# Mutating a minibinder against a helix-turn-helix transcriptional regulator

The target is a helix-turn-helix transcriptional regulator from Herpetosiphonaceae.

Target sequence: MDTVGQLINDLFQTHRKPDGKEYTHKEIFLATGGAIDPSYLSRLRHDKIPNPGRETLLALCRVFKVPPSYFFPELEHLAEGAPEPTTPQLQFRLALRASRLQPDVQEKLEQLFRALQGEDK

Starting binder, 77 residues: SSEEIKELIRVIAREMMEGVSEQFFEDIQQWKDAIIEAFDQGKIDKVILLLVQLIRFFDMAVAIDEAEAALEEEENN

A model of the two together, with the target as the first chain:
């Protein structure tokens, strides 16, 4: 069973910037509104914090856009009723609805998405 | 058309850059280039997933900009 630190390390490794670099701890500190200090995040990733607080895990979920269940993989068999965000199309719609983009940019992204879906005709 | 789709991708990237500080411009342009390359390869699912990643990156960039602006106000007072 993966530790909380291993789960956090996996988030950094799978949610990389376009140049392949991981987000820095300063970037995460800023993106969480100061909720997770860089030294505290380092301790989390090295398993020095055996029982992280609820708000710390939620802040990471918000920034990395993963559900809270991500940190509780042992309970996956108990998950119910949540839509499965596995398809690219569903991921796109969820990301766009939660985004901070201006409405005109959102509209252009919807236009692009529809064009991409209709290319096979 | 294919060229209309690529132009829309370029417009979206340009408008995203207008919403964040210059420190993120190169990253957004790299995302734009990767999206256009995937489109030229016919990899539509990859295009959509790269768009998802770009949207997530934009949200993080805005959050960082807001946090940095708040810290600068504290330092200048």
């Amino acid at each position: 069973m993966d530790t909380v630190g291993q789960l956090i390390n996996d988030l950094f490794q799978t949610h990389r910037k376009p140049d392949g670099k991981e987000y820095t701890h300063k970037e995460i500190f800023l993106a969480t509104g100061g909720a997770i200090d860089p030294s505290y995040l380092s301790r989390l990733r090295h398993d020095k914090i055996p029982n992280p607080g609820r708000e710390t895990l939620l802040a990471l979920c918000r920034v990395f856009k993963v559900p809270p269940s991500y940190f509780f993989p042992e309970l996956e068999h108990l998950a119910e009723g949540a839509p499965e965000p596995t398809t690219p199309q569903l991921q796109f719609r969820l990301a766009l609805r939660a985004s901070r983009l201006q409405p005109d940019v959102q509209e252009k992204l919807e236009q692009l998405f529809r064009a991409l879906q209709g290319e096979d005709k | 058309s294919s060229e209309e789709i690529k132009e829309l991708i370029r417009v979206i990237a340009r408008e995203m850059m207008e919403g964040v500080s210059e420190q993120f411009f190169e990253d957004i342009q790299q995302w734009k280039d990767a999206i256009i390359e995937a489109f030229d390869q016919g990899k539509i699912d990859k295009v959509i997933l790269l768009l998802v990643q770009l949207i997530r990156f934009f949200d993080m960039a805005v959050a960082i900009d807001e946090a940095e602006a708040a810290l600068e106000e504290e330092e200048n007072n």

All structures and binding effects here are computed, not measured.

## Round 1: Q30A, W31F, V52T, R56Q

Q: Can you tell me whether Q30A, W31F, V52T and R56Q together improve or worsen predicted binding?

A: Neither; the set looks neutral, and the starting design remains the running best. In the binder's second helix, Ala30 and Phe31 still rest against target Pro18. In its third, Gln56 keeps arginine's contact with target Lys65, while Thr52 holds target Phe92 but lets go of Gln91. Binder Asp45 and Leu49 lose target Pro88 at no evident net cost.

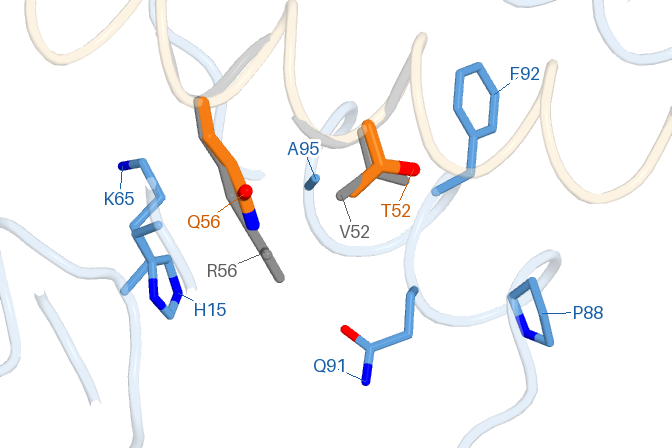
V52T and R56Q near target Lys65, Gln91 and Phe92, with old side chains gray, new ones orange and target residues blue. The close-ups each come from a single predicted structure, whose polar contacts are dashed; some don't hold up in repeat predictions, and the text doesn't count them.

## Round 2: Q30E, L71A

Q: How does predicted binding shift, if at all, with Q30E and L71A?

A: It doesn't shift appreciably, and neither mutation is kept. Binder Glu30 lies against target Pro18, as glutamine does, and adds a hydrogen bond to the backbone of target Asp19, whose negative charge may offset the benefit. Binder Leu71 only grazes target Leu30, so alanine has little to lose.

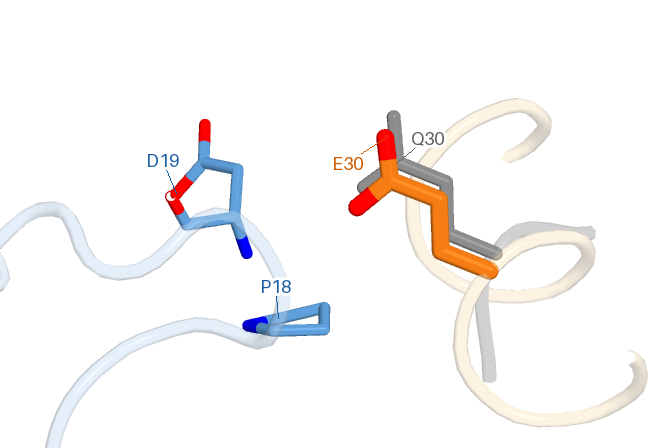
Q30E beside target Pro18 and Asp19.

## Round 3: I12E, E15Y

Q: Imagine a binder that differs from the running best only by I12E and E15Y. How would its predicted affinity compare?

A: Much lower, so it is dropped. Ile12, in the binder's first helix, sits against target Lys108, Leu109 and Leu112. Glutamate loses Leu112 and brings a charge beside nonpolar surface, which is probably costly. Binder Tyr15 reaches target Val105, but replaces glutamate's salt bridge to target Lys108 with a hydrogen bond. Either mutation could be responsible.

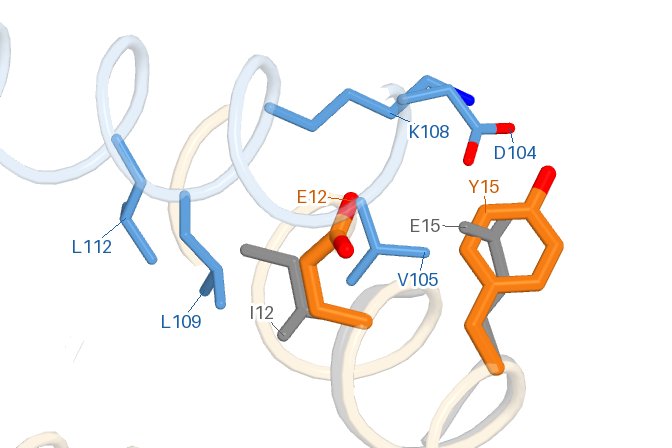
I12E and E15Y with target Val105, Lys108, Leu109 and Leu112.

## Round 4: L8A, V52I

Q: Do L8A and V52I improve or worsen predicted binding?

A: They worsen it, and the running best stands. Binder Leu8 covers target Lys108, Gln111 and Leu112, whereas alanine merely brushes Leu112, giving up nonpolar contact. Binder Ile52 keeps valine's partners, target Gln91 and Phe92, but binder Ile48 loses Phe92, so the extra bulk may also disturb the fit.

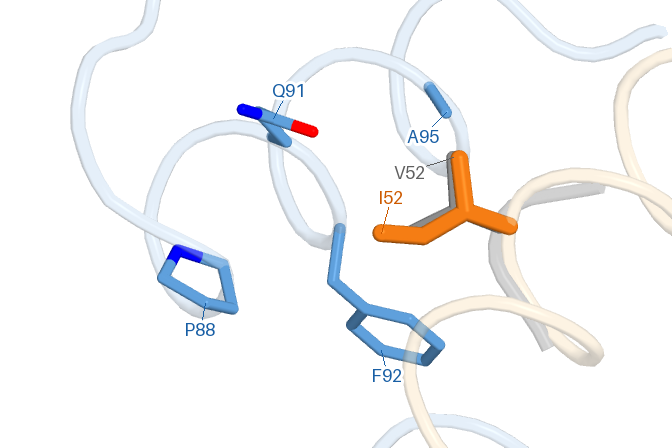
V52I near target Gln91 and Phe92.

## Round 5: I55F

Q: Could you tell me how predicted binding shifts, if at all, with I55F?

A: It shifts sharply downward, so isoleucine stays. Binder Ile55, in the third helix, nestles among target Phe92, Ala95, Leu96, Leu101 and Leu109. Phenylalanine touches the same residues, so the contacts alone don't explain the drop. A broad, rigid ring probably fits this hydrophobic pocket less well than a compact, branched side chain.

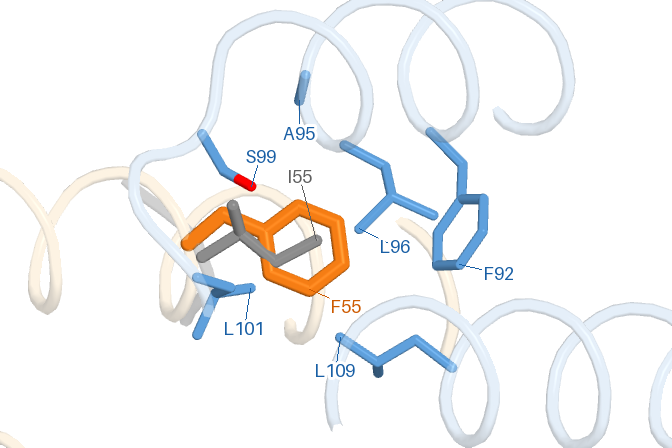
I55F among target Phe92, Ala95, Leu96, Leu101 and Leu109.

## Round 6: E15V, I48L, V52T, F57Y

Q: Suppose the running best takes on E15V, I48L, V52T and F57Y. How would its predicted affinity compare?

A: It would be lower, and the set is discarded. Binder Val15 touches target Val105 but cannot form glutamate's salt bridge with Lys108. Binder Leu48 and Thr52 both lose their packing against target Phe92, although Thr52 hydrogen-bonds to its backbone. Binder Tyr57 stays on target Tyr23. The lost charge pair and lost packing are both plausible causes.

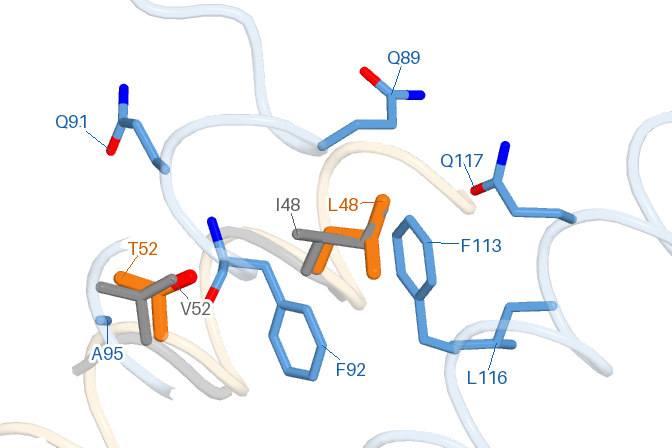
I48L and V52T near target Gln89, Gln91, Phe92 and Phe113.

## Round 7: F58Y, I64V

Q: Can you tell me whether F58Y and I64V help or hurt predicted binding?

A: Neither; they look neutral and are not adopted. Binder Tyr58 meets target Leu101 just as phenylalanine does. Binder Val64, though shorter than isoleucine, still reaches target Glu27, Leu30 and Ala31. Both mutations preserve the side chain's general shape, which may be why they are tolerated.

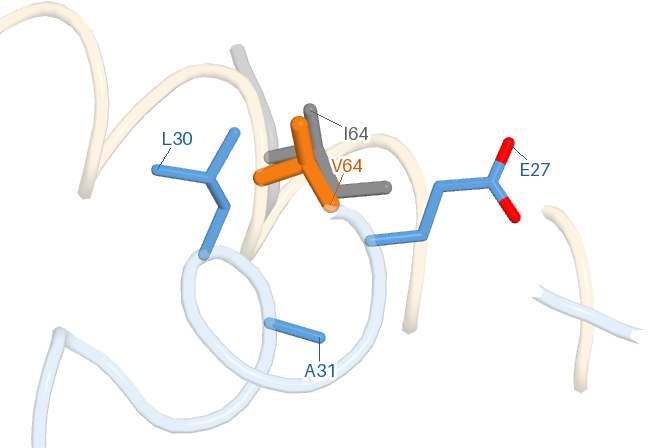
I64V against target Glu27, Leu30 and Ala31.

## Round 8: V52T, A67G

Q: Which way does predicted binding shift, if at all, with V52T and A67G?

A: Upward, and this becomes the running best. Binder Thr52, a polar counterpart of valine, keeps target Phe92 and releases Gln91. Binder Gly67 retains only a trace of alanine's contact with target Leu30, while binder Met60 newly reaches target Phe64. Perhaps the third helix settles differently. V52T also appears in a neutral set and an unfavorable one, so it cannot take the credit alone.

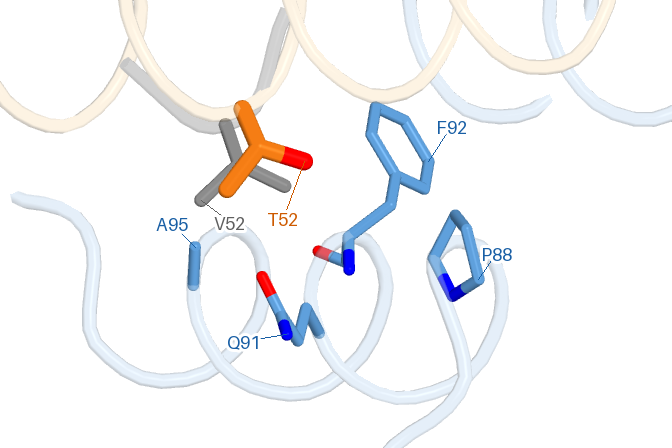
V52T near target Gln91 and Phe92.

## Round 9: E66M, L71Q

Q: Picture the running best with only E66M and L71Q added. How would its predicted affinity compare?

A: It would be lower, so both are left behind. Binder Glu66 forms a salt bridge with target Arg100, which uncharged methionine hardly touches. Binder Asp59 also loses its packing against that arginine. At binder position 71, glutamine contacts target Phe29 where leucine contacts Leu30. A looser hold on Arg100 is a likely contributor.

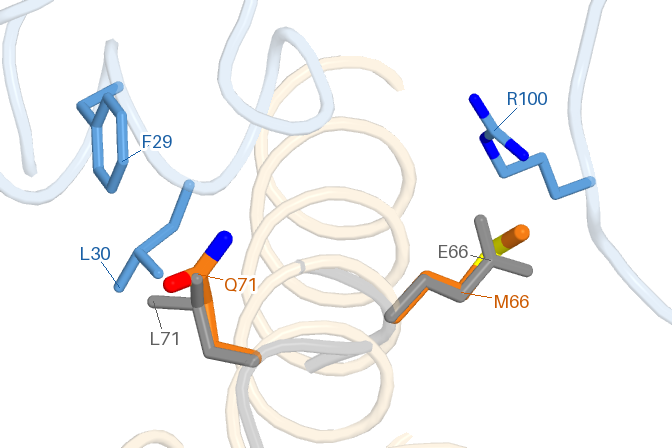
L71Q and E66M with target Phe29, Leu30 and Arg100.

## Round 10: I5M, D27F, V62D, E66D

Q: Do I5M, D27F, V62D and E66D strengthen or weaken predicted binding?

A: They weaken it, and none is kept. Binder Met5 adds target Leu112 to isoleucine's partners, Ala115 and Glu119. Binder Phe27 spreads from target Pro18 onto Lys17 and Asp19, as binder Gln30 loses Pro18. Binder Asp62 gains a salt bridge to target Arg100, and Asp66 preserves the existing one. These mostly richer contacts don't explain the decline, though the clustered acids may repel each other.

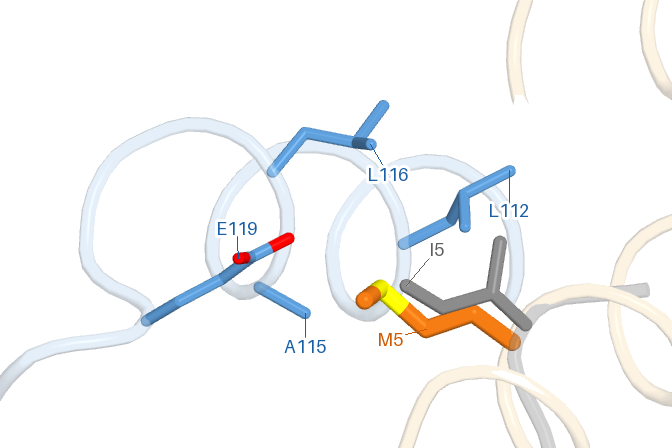
I5M near target Leu112, Ala115 and Glu119.

## Round 11: E68L

Q: Could you tell me how E68L shifts predicted binding, if at all?

A: It stays about level, and glutamate is retained. Near the end of the binder's third helix, Glu68 and its leucine replacement both lean on target Leu30. Pairing two leucines sounds attractive, but glutamate's carbon chain may already supply what this peripheral contact needs.

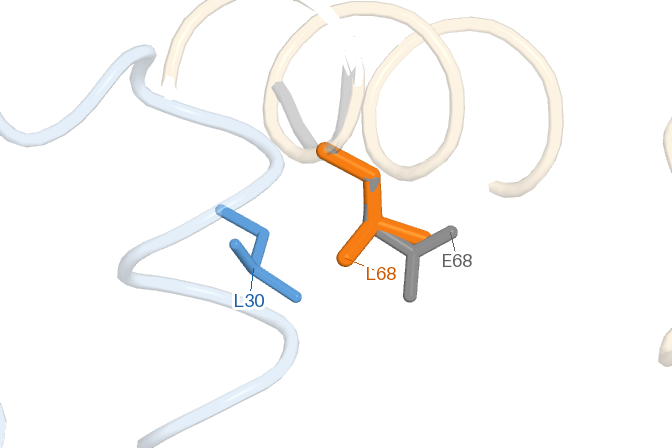
E68L beside target Leu30.

## Round 12: F57Y

Q: Imagine a version that differs from the running best only by F57Y. How would its predicted affinity compare?

A: Higher, making it the new running best. Both rings at binder position 57 lie against target Pro18 and Tyr23, and binder Leu49 regains target Pro88. No new hydrogen bond accounts for the gain, though a hydroxyl may suit a partly exposed site. Alone on this background, F57Y shows a benefit that is not visible in round 6's combination.

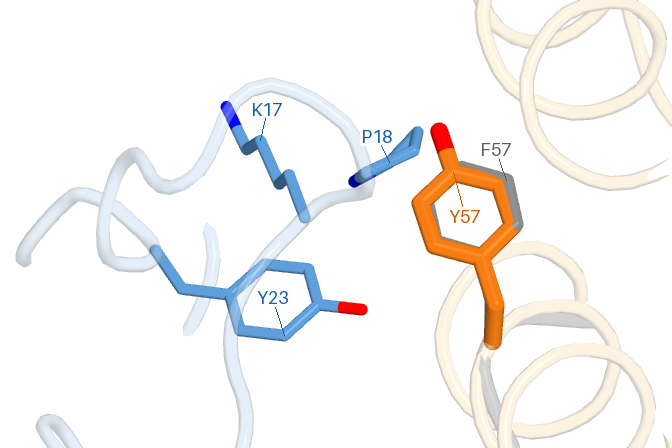
F57Y with target Lys17, Pro18 and Tyr23.

## Round 13: I48V, D59F

Q: Can you tell me whether I48V and D59F improve or worsen predicted binding?

A: They worsen it greatly and are dropped. Binder Asp59 forms a salt bridge with target Lys65 and a hydrogen bond to the backbone of Arg100. Phenylalanine contacts both residues but can make neither bond. Binder Val48 gives up target Gln89 while keeping Pro88, Phe92 and Phe113. Losing aspartate's polar anchoring seems the likelier cause, although the mutations are not separated.

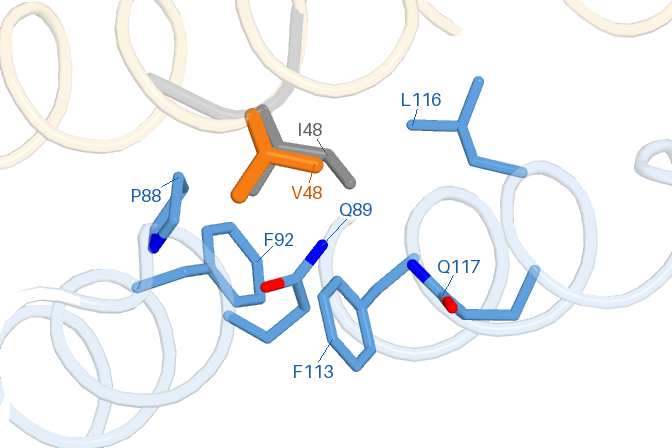
I48V near target Pro88, Gln89, Phe92 and Phe113.

## Round 14: L8M, L49I, Y57N, I64Q

Q: How does predicted binding move, if at all, with L8M, L49I, Y57N and I64Q?

A: It moves far downward, leaving the running best unchanged. Binder Asn57 lacks tyrosine's ring and loses target Tyr23. Polar Gln64 on the binder abandons isoleucine's patch of target Glu27, Leu30 and Ala31. Binder Met8 loses target Lys108, while Ile49 keeps target Pro88 and adds Thr14. With binder Asp27 and Gln30 also leaving target Pro18, the damage appears widespread.

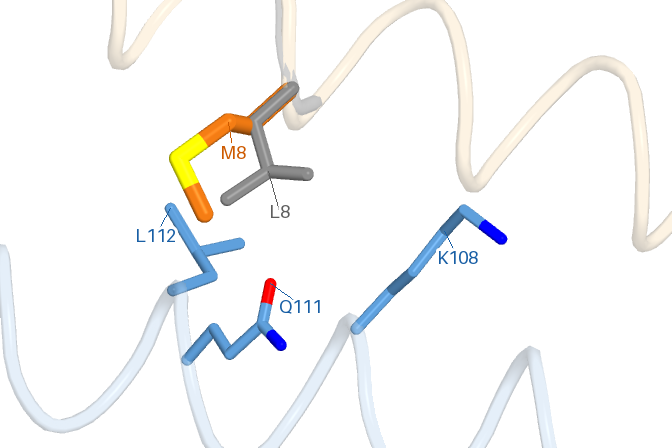
L8M near target Lys108, Gln111 and Leu112, with the old binder laid onto the new pose.

## Round 15: A34Q, D45I, L51A, A63L

Q: Suppose A34Q, D45I, L51A and A63L are added to the running best. How would predicted affinity compare?

A: It would be higher, and all four are carried forward. Binder Gln34 hydrogen-bonds to the backbone of target Pro18, where alanine makes no lasting contact. Binder Ile45 trades aspartate's hydrogen bond to target Gln89 for packing on Pro88. Binder Leu63 extends from target Ala31 to Val63, while Ala51 keeps target Phe92 but releases Leu112. The added contacts plausibly outweigh the losses, with individual shares unknown.

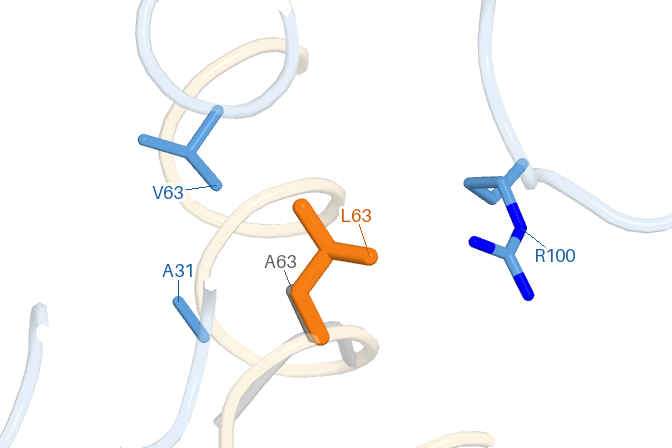
A63L with target Ala31, Val63 and Arg100.

## Round 16: Q30R

Q: Does Q30R improve or worsen predicted binding?

A: It worsens it, so glutamine stays. Binder Arg30 keeps target Pro18 and reaches Asp19, but forms no salt bridge. Meanwhile binder Gln34 loses its hydrogen bond to Pro18's backbone. Alanine and glutamate appear in neutral pairs or sets before Gln34 is present, so the problem may be a long side chain disturbing this neighbor.

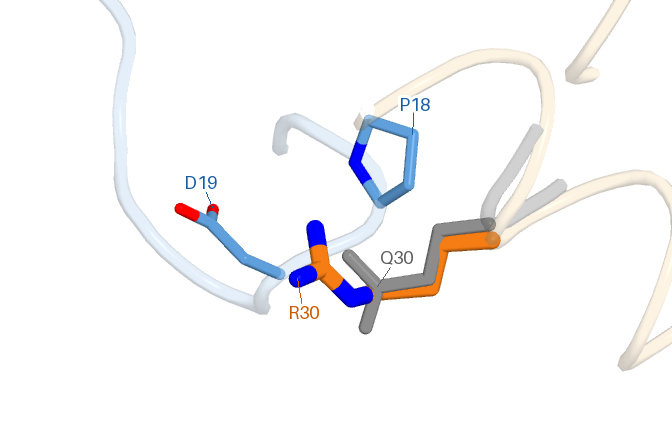
Q30R beside target Pro18 and Asp19.

## Round 17: L49Q

Q: Could you tell me how predicted binding shifts, if at all, with L49Q?

A: It doesn't shift noticeably, and leucine remains. Binder Gln49 rests on target Pro88 just as leucine does. This contact comes and goes between designs, suggesting an edge position that need not be hydrophobic.

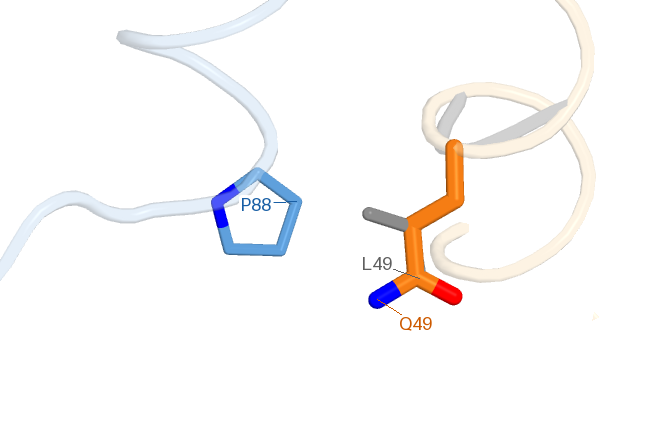
L49Q beside target Pro88.

## Round 18: L8W, L49F, F58V, I64M

Q: Picture the running best altered only by L8W, L49F, F58V and I64M. How would its predicted affinity compare?

A: Far lower, and the set is discarded. Binder Trp8 exchanges target Lys108 for Ala115, and Phe49 loses target Pro88. Binder Val58 keeps target Leu101 but, unlike phenylalanine, misses Arg100. Binder Met64 adds target Tyr23 to isoleucine's contacts. All four side chains remain hydrophobic, so the trouble probably lies in size and shape.

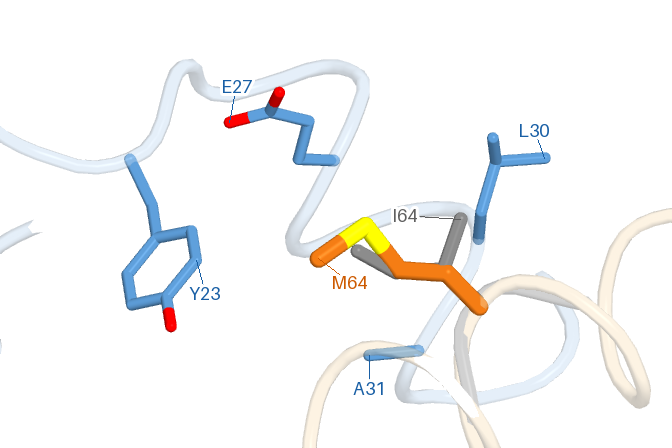
I64M with target Tyr23, Glu27, Leu30 and Ala31.

## Round 19: L8A, D27L, E66T, E68D

Q: Can you tell me whether L8A, D27L, E66T and E68D help or hurt predicted binding?

A: They hurt it badly, and the running best holds. Binder Ala8, Thr66 and Asp68 make no stable target contact, forfeiting the patch around target Leu112, the salt bridge to Arg100 and the contact with Leu30, respectively. Binder Leu27 removes a like-charge pairing with target Asp19 but moves to Gly20 and Lys21. Binder Gln30, Trp31 and Gln34 all lose target Pro18, suggesting the second helix has slipped.

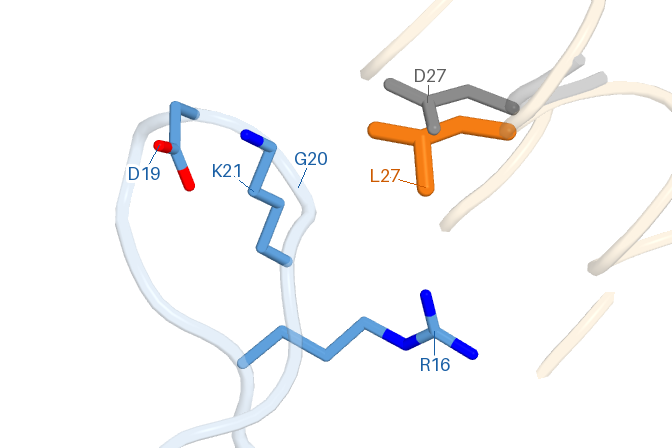
D27L near target Asp19, Gly20 and Lys21, with the old binder laid onto the new pose.

## The final design

The overall best comes from round 15 and carries A34Q, D45I, L51A, V52T, F57Y, A63L and A67G. It is predicted to bind far better than the starting design, with a confidently modelled interface.

Final sequence: SSEEIKELIRVIAREMMEGVSEQFFEDIQQWKDQIIEAFDQGKIIKVILLATQLIRYFDMAVLIDEGEAALEEEENN

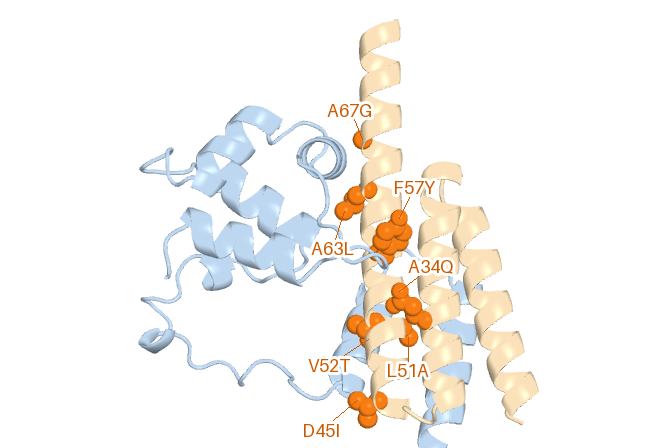
The whole final complex, with the target pale blue, the binder pale orange and side chains that differ from the start as orange spheres.

## What this target wants from a binder

The predictions favor a closely fitted hydrophobic center. Binder Ile55 suits the pocket formed by target Phe92, Ala95, Leu96, Leu101 and Leu109, while binder Leu8 and Ile12 cover target Leu112 and Ile48 meets target Phe92. Small Ala51 and Thr52 complete the binder's side of this patch. Farther along, the favored design sets Met60, Leu63 and Ile64 against the target surface around Ala31 and Val63.

Around that center, the predictions favor acids facing the target's basic residues: binder Glu15 with Lys108, Asp59 with Lys65, and Glu66 with Arg100. Near target Pro18 they favor tyrosine at binder position 57, the only gain traced to a single mutation, and Gln34 reaching the backbone as part of a favorable set. Binder positions 49 and 68 appear more forgiving.

The clearest things to avoid are phenylalanine at binder position 55 and, with Gln34 present, arginine at 30. Evidence from combined mutations also argues against replacing Leu8, putting a charge at 12 or a polar side chain at 64, and removing the acids at 15, 59 and 66. Extra contacts alone do not ensure better predicted binding, because each side chain must also fit its site and leave its neighbors in place.